Client: How does a small binder grip a site that mixes greasy side chains with polar loops? The target is a DUF2958 domain-containing protein from Promicromonosporaceae.

Target sequence: MSANEHPVNMGGAMGQSNVLPETQRRLRGHNFYPPKAQRAAVPALGASAGEALEEKVVHLHYFLGSADWFIVEVDWTTGEGWGFADLGLGHGEWGYIALTELEELRTTRGLPQVVERELDWEPVPFGQTRAARAAR

Starting minibinder: MIEEIIRNLIEEFRESVFIERALGYYPPPGSEGYREIIERFARQKAEKYGLSEENIEYLKRELERILAQ

Predicted starting complex, target first:
């Protein structure tokens, strides 16, 4: 008995299936991360590397005020994304986007606001987005 | 009401700066990157709202104060 100090509940897979917990779900009013079926459609990090930036498919769109994040690739085990971030400062940049940081973000001035997922987003090439046209 | 439009633009910029700083990457104050950000933001908003050059210069000064903090 004493030699078996490790819990035998290693089958607690429920925690593994929720590796991306939500901290602002109540304030947001919807799930930050898409349903699992939709996650499967998003390429892994690096999978679109051979495609021109304008041809990369934007699978997810997040927003807060005038800020937009257009997500092309995601590693769902870490919540690290890659895509185009335009924070309303007159230009956007391609790069890594930590979805976990977006999920936790909460404004502190006035009524608190959180990053929202555009629930009706239809995947489109980046070149067809408003952000690509504004950058021209 | 042009004054209200400019006030709202200043607050929009302030919110964007807060978000960028909270996400952990931002150029040093006074860098060329900051100057480009202000110019681009002001030009885009001037076009959208038809701002006069006088209002554009006022807006730019206020945006510089935000970035200096």
């Amino acid at each position: 008995m004493s030699a078996n100090e490790h819990p035998v509940n290693m089958g607690g897979a429920m925690g593994q299936s929720n590796v991306l917990p939500e901290t602002q779900r109540r304030l947001r009013g919807h799930n930050f991360y898409p349903p699992k079926a939709q996650r499967a459609a998003v390429p892994a990090l690096g999978a679109s590397a051979g495609e021109a930036l304008e041809e990369k498919v934007v699978h997810l769109h997040y927003f807060l005020g005038s800020a937009d994040w257009f997500i092309v690739e995601v590693d769902w085990t870490t919540g690290e994304g890659w895509g185009f971030a335009d924070l309303g400062l007159g230009h956007g940049e391609w790069g890594y986007i930590a979805l976990t940081e977006l999920e936790e973000l909460r404004t502190t001035r006035g009524l608190p606001q959180v990053v929202e997922r555009e629930l009706d987003w239809e995947p489109v090439p980046f070149g067809q987005t408003r952000a690509a046209r504004a950058a021209r | 009401m042009i004054e209200e439009i400019i006030r709202n633009l200043i607050e929009e910029f302030r919110e964007s700066v807060f978000i960028e700083r909270a996400l952990g990457y931002y150029p040093p104050p006074g860098s060329e990157g900051y100057r480009e950000i202000i110019e681009r933001f002001a030009r885009q908003k001037a076009e959208k709202y038809g701002l006069s050059e006088e209002n554009i210069e006022y807006l730019k000064r206020e945006l510089e104060r935000i970035l200096a903090q």

Consultant: The site offers leucines and a tryptophan beside glycines, hydroxyl groups and charges of both signs. Covering nonpolar surface is generally favorable, but polar groups stripped of water need new partners. The structures and outcomes here are all computed, with no affinity measurement behind them. Each candidate is compared with the template, meaning the best design so far, which begins as your starting sequence.

Client: What happens with Tyr25 to Ser, in a loop of the binder?

Consultant: It is predicted to be deleterious. An aromatic ring gives way to a small polar group, but neither the starting design nor this candidate docks convincingly, so no particular contact can be blamed.

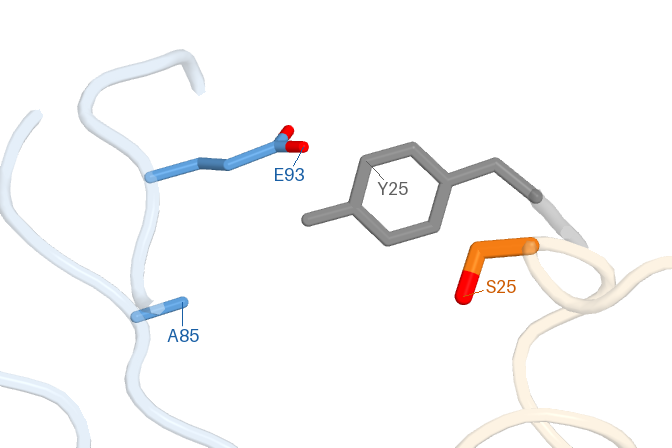
Tyr25 to Ser near target Ala85 and Glu93, with the old side chain in gray, the new one in orange and target residues in blue. In every panel, a dashed line is a polar contact in that particular model; the description keeps to bonds found in a majority of the models.

Client: And Phe13 to Gln, in the binder's first helix?

Consultant: That candidate is expected to be a weaker binder. Glutamine puts a polar amide where a hydrophobic ring was, and the placement on the target stays uncertain.

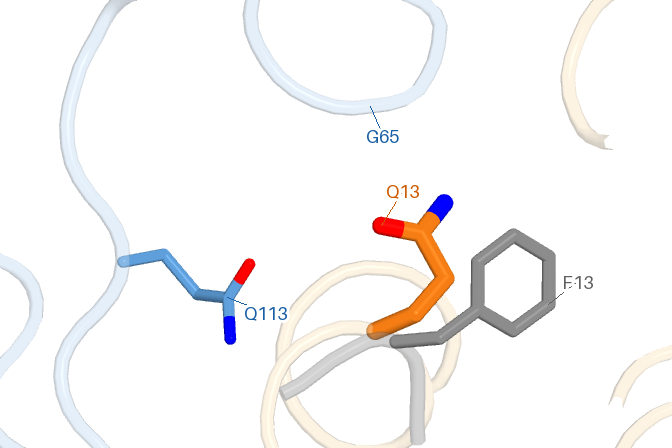
Phe13 to Gln, with the old binder overlaid on the new pose and target Gly65 and Gln113 shown.

Client: What about Phe13 to Arg with Ile37 to Val, in the second helix?

Consultant: The pair is predicted to be deleterious. One swap adds positive charge and the other removes a carbon. Their effects cannot be separated, and there is no reliable interface to inspect.

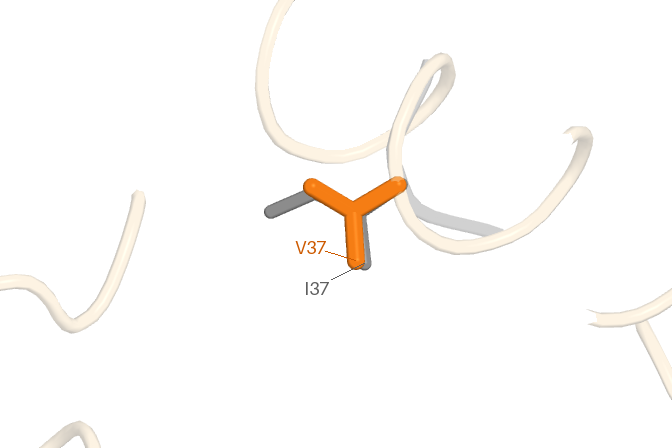
Ile37 to Val, with the old binder overlaid on the new pose and no target residue near enough to draw.

Client: How does Leu23 to Lys fare?

Consultant: Expect a weaker binder. A charged amine in the first helix is harder to bury than leucine, though with the docking unresolved that is only a possible reason.

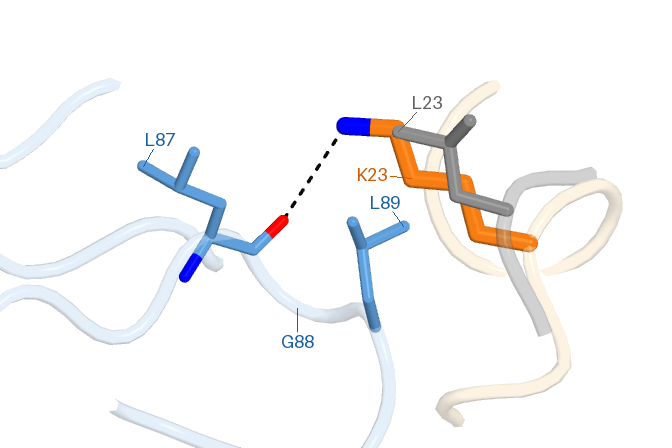
Leu23 to Lys, with the old binder overlaid on the new pose beside target Leu87, Gly88 and Leu89.

Client: Take Glu20 to Phe.

Consultant: This swap is predicted to be deleterious. Exchanging an acid for a large ring adds hydrophobic surface to the first helix, yet the binder still finds no definite place to sit.

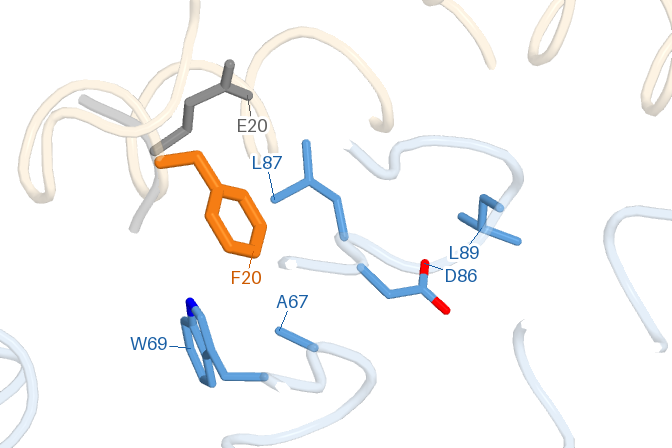
Glu20 to Phe with target Ala67, Trp69, Asp86, Leu87 and Leu89.

Client: What does Ala22 to Leu do?

Consultant: It is expected to give a weaker binder. Both residues suit a helix and leucine needs more room, but the modelled complexes are too uncertain to show whether crowding matters.

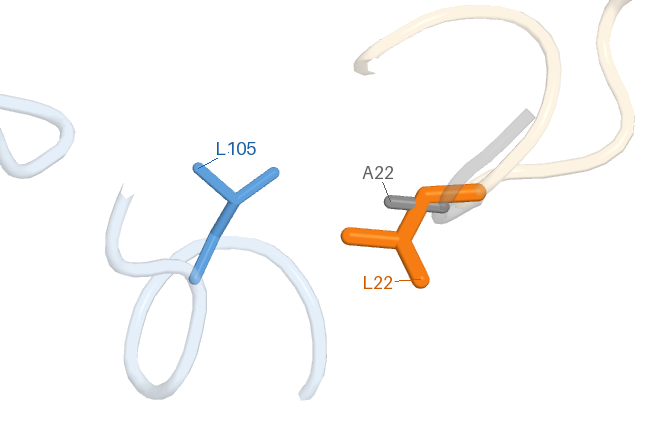
Ala22 to Leu beside target Leu105.

Client: And Ser16 to Ile?

Consultant: That is predicted to be deleterious too. A small hydroxyl-bearing side chain becomes a branched hydrocarbon, with no dependable contacts before or after to explain the result.

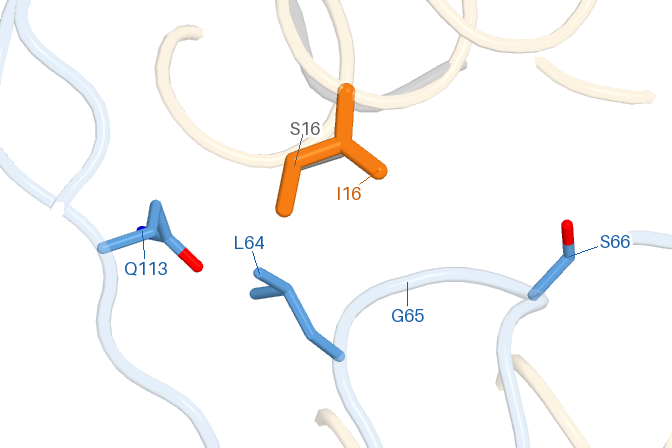
Ser16 to Ile, with the old binder overlaid on the new pose near target Leu64, Gly65, Ser66 and Gln113.

Client: How about Phe13 to Tyr?

Consultant: A weaker binder is expected, and the docking remains unsettled. The ring survives and only a hydroxyl is added, so aromatic character alone does not seem to be enough here.

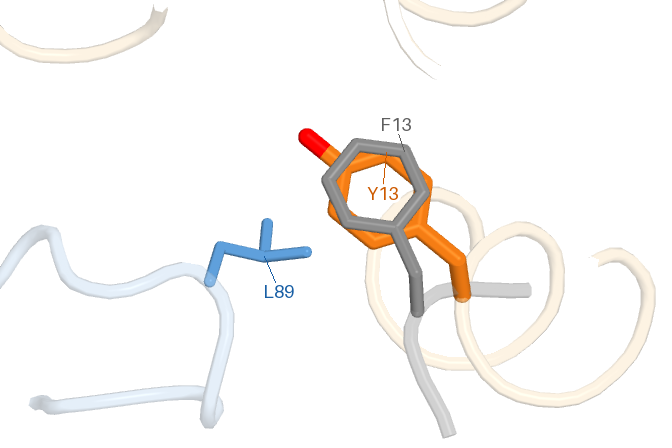
Phe13 to Tyr beside target Leu89.

Client: What comes of Phe18 to Thr with Arg40 to His?

Consultant: Together they are predicted to be deleterious. The first helix loses a ring and the second trades a long cation for a shorter, mostly neutral side chain. No trustworthy arrangement emerges, and neither swap can be singled out. The starting design remains the template.

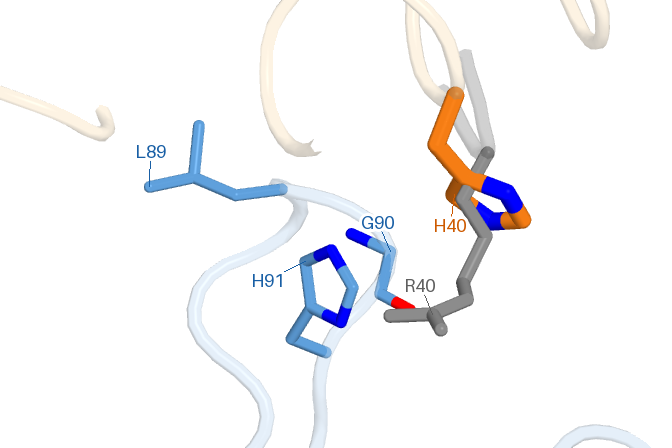
Arg40 to His with target Leu89, Gly90 and His91.

Client: What about Phe18 to Glu?

Consultant: It is predicted to be beneficial, and the binder now settles into a well-defined position. Glu18 rests against target Thr107 and Arg109, hydrogen bonds to Thr108, and reaches the backbone of both Thr108 and Arg109 with further hydrogen bonds. A carboxylate can accept these bonds where phenylalanine cannot, which plausibly anchors the helix to this polar loop. This candidate becomes the template.

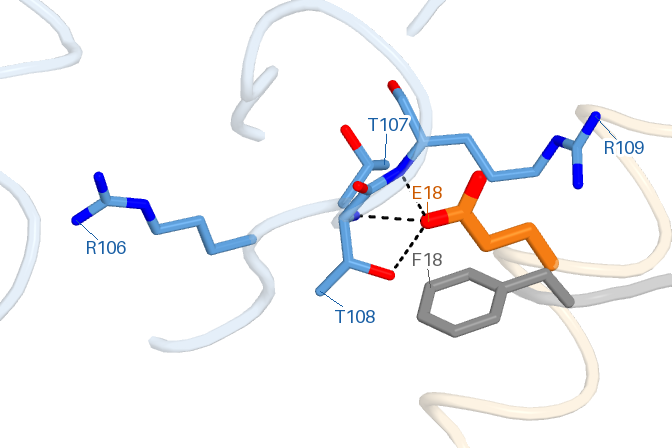
Phe18 to Glu with target Arg106, Thr107, Thr108 and Arg109.

Client: And Val17 to Ile with Leu23 to His?

Consultant: The combination is predicted to be strongly deleterious, and the defined docking is lost. In the template, Val17 only grazes target Leu89, while Leu23 nestles among target Trp69, Glu101, Leu102 and Leu105. Putting polar histidine into that largely hydrophobic patch is the likelier cause, but Ile17 may contribute.

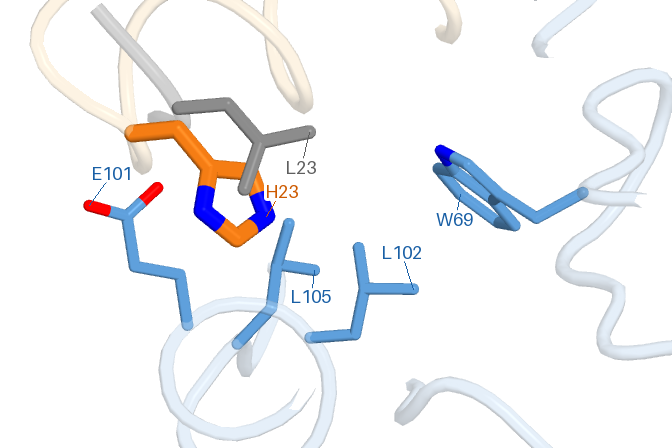
Leu23 to His, with the candidate overlaid on the template's pose among target Trp69, Glu101, Leu102 and Leu105.

Client: How does Glu15 to Leu turn out?

Consultant: It is expected to be a stronger binder and takes over as the template. Glu15 brushes target Leu64, Gly65, Ser66 and Gln113, and Leu15 is similarly light on Gly65, Thr107 and Gln113. Elsewhere, binder Glu12 gains a hydrogen bond to target Ser66, while Glu18 loses its bond to the Arg109 backbone. Leucine's own contacts explain little. Shedding an unpaired charge or steadying the helix might account for the gain.

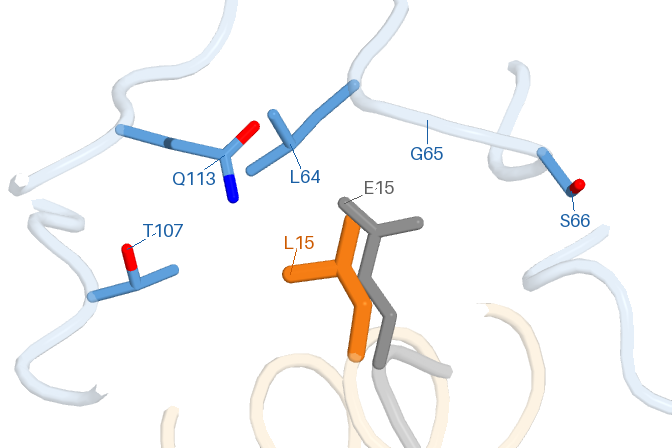
Glu15 to Leu with target Leu64, Gly65, Ser66, Thr107 and Gln113.

Client: Take Leu15 to Thr with Tyr25 to Phe.

Consultant: That pair is predicted to be deleterious. Thr15 skims target Leu64, Arg109 and Gln113, and Phe25 lies against target Leu87 just as tyrosine does. Binder Ala22, however, loses its contact with target Leu105. Threonine favors helices less than leucine and might shift this one, although the missing tyrosine hydroxyl could also matter.

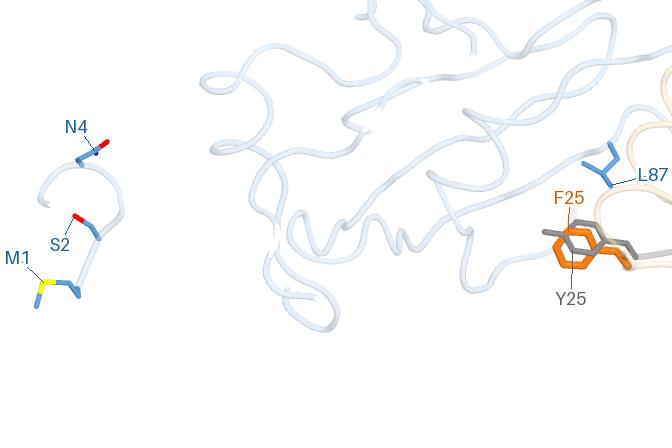
Tyr25 to Phe with target Met1, Ser2, Asn4 and Leu87.

Client: What about Phe41 to Lys, in the second helix?

Consultant: The candidate is expected to be a weaker binder. Phe41 has only glancing contact with target Gly88 and Leu89, whereas lysine hydrogen bonds to the Gly88 backbone. Yet binder Ala22 comes away from target Leu105, and binder Arg40 from target His91. The ring may help hold the binder in shape, and the new bond apparently does not repay the lost packing.

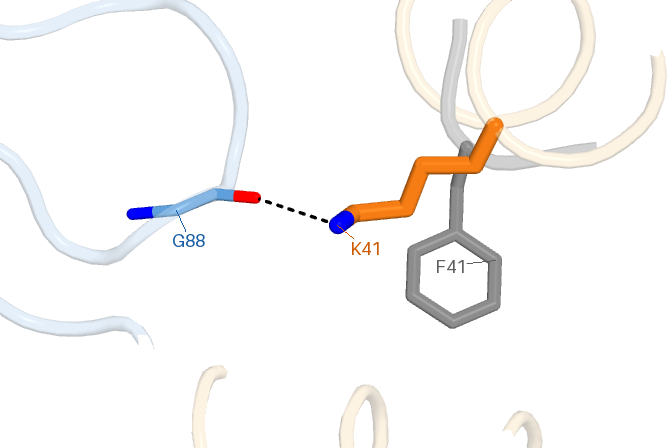
Phe41 to Lys, with the old binder overlaid on the new pose beside target Gly88.

Client: And Glu18 to Arg?

Consultant: A much weaker binder is expected, with no reliable docking left. Glutamate sits against target Thr107 and hydrogen bonds to Thr108, including its backbone. Arginine offers donors in place of acceptors and would bring positive charge toward target Arg109. Since only this position changes, it is good evidence that the loop prefers an acid.

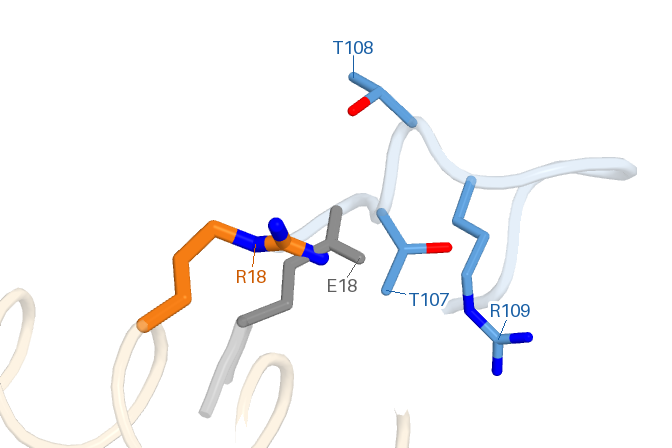
Glu18 to Arg with target Thr107, Thr108 and Arg109.

Client: What does Glu20 to Ala with Ala42 to Val do?

Consultant: It is predicted to be strongly beneficial, and both swaps enter the template. Glu20 presses against target Leu87 and Leu89, while alanine just reaches them. Position 42, in the second helix, has no persistent target contact either way. Removing a charge from beside two leucines may ease burial, and the earlier phenylalanine result hints that bulk is no substitute. Valine could also act through the binder's fold, so neither swap earns the credit alone.

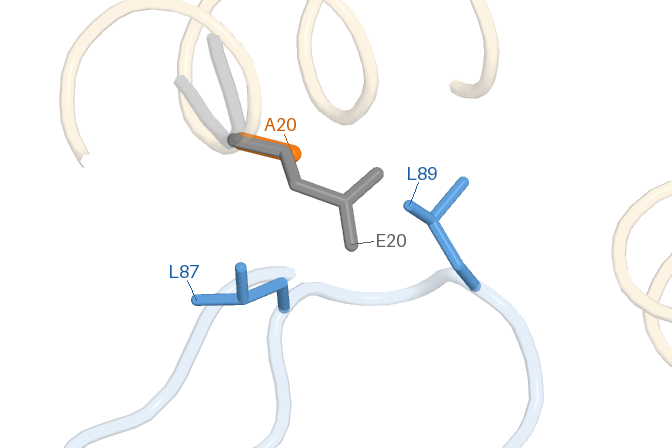
Glu20 to Ala with target Leu87 and Leu89.

Client: How about Ser16 to Asn?

Consultant: This is predicted to be deleterious. Serine hydrogen bonds to the backbone of target Leu87 and lies against Leu89. Asparagine keeps both contacts, adds hydrogen bonds to target Ser66 and the Gly88 backbone, and leans on Leu87 and Gly88. Binder Arg40 also gains a hydrogen bond to target His91. These richer contacts do not explain the decline. As isoleucine also fares poorly, the position may simply need something small.

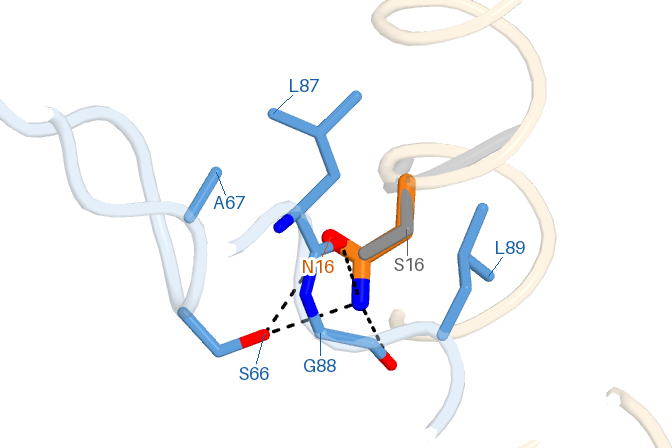
Ser16 to Asn with target Ser66, Ala67, Leu87, Gly88 and Leu89.

Client: And Ile10 to Val with Ile37 to Gly?

Consultant: That candidate is expected to be a weaker binder. Position 10, in the first helix, makes no lasting target contact with either residue. Ile37 sits snugly against target Leu89, but glycine only skirts Leu89 and Gly90, although binder Arg40 gains a hydrogen bond to the Gly90 backbone. Lost hydrophobic cover and a floppier second helix are plausible causes, with Val10's share unknown.

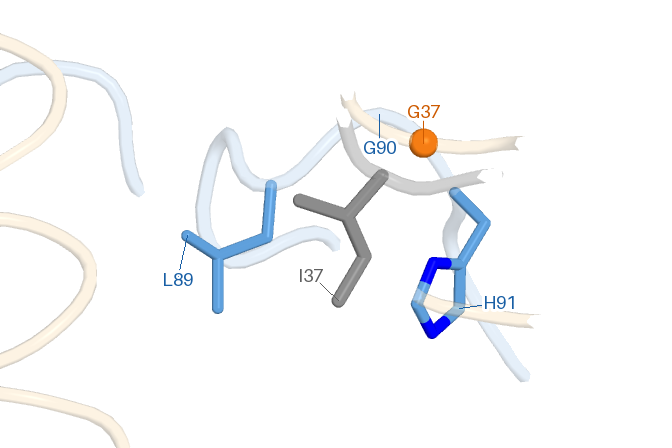
Ile37 to Gly, with the old binder overlaid on the new pose near target Leu89, Gly90 and His91.

Client: Which design comes out best overall?

Consultant: The one carrying Glu15 to Leu, Phe18 to Glu, Glu20 to Ala and Ala42 to Val. It is expected to be a much stronger binder than the starting design, and its interface is modelled with confidence.

Final sequence: MIEEIIRNLIEEFRLSVEIARALGYYPPPGSEGYREIIERFVRQKAEKYGLSEENIEYLKRELERILAQ

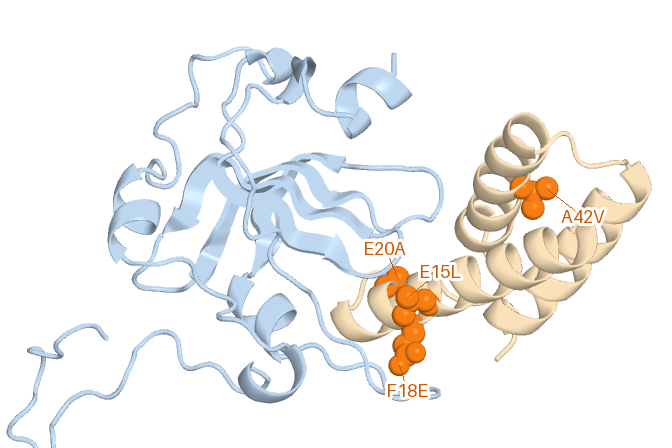
The whole final complex, with the target in pale blue, the binder in pale orange and side chains that differ from the start as orange spheres.

Client: So what does this target want from a binder?

Consultant: The predictions favor hydrophobic packing held in register by well-placed polar groups, mostly from the first helix. The clearest preference is for an acid at binder position 18, hydrogen bonded to target Thr108. Binder Glu11 adds a salt bridge to target Arg109, and Glu12 bonds to target Ser66. Small, polar Ser16 suits the backbone of target Leu87.

On the nonpolar side, binder Ile19 meets target Leu64 and Trp69, Leu23 fills the patch around Trp69, Leu102 and Leu105, and Ala22 adjoins Leu105. Binder Phe13 and Ile37 cover target Leu89, Tyr25 covers Leu87, and Arg40 lies along Gly90 and His91. Leucine is favored at binder position 15 and phenylalanine at 41, as is alanine at 20 in company with valine at 42.

The predictions argue against positive charge at 18, polar residues at 23, larger side chains at 16 and probably a trimmed side chain at 37. Binder Arg14 still sits near target Arg109, a possible repulsion that no candidate tests. Extra hydrogen bonds are no guarantee either, since Asn16 and Lys41 both add them and are both expected to weaken binding.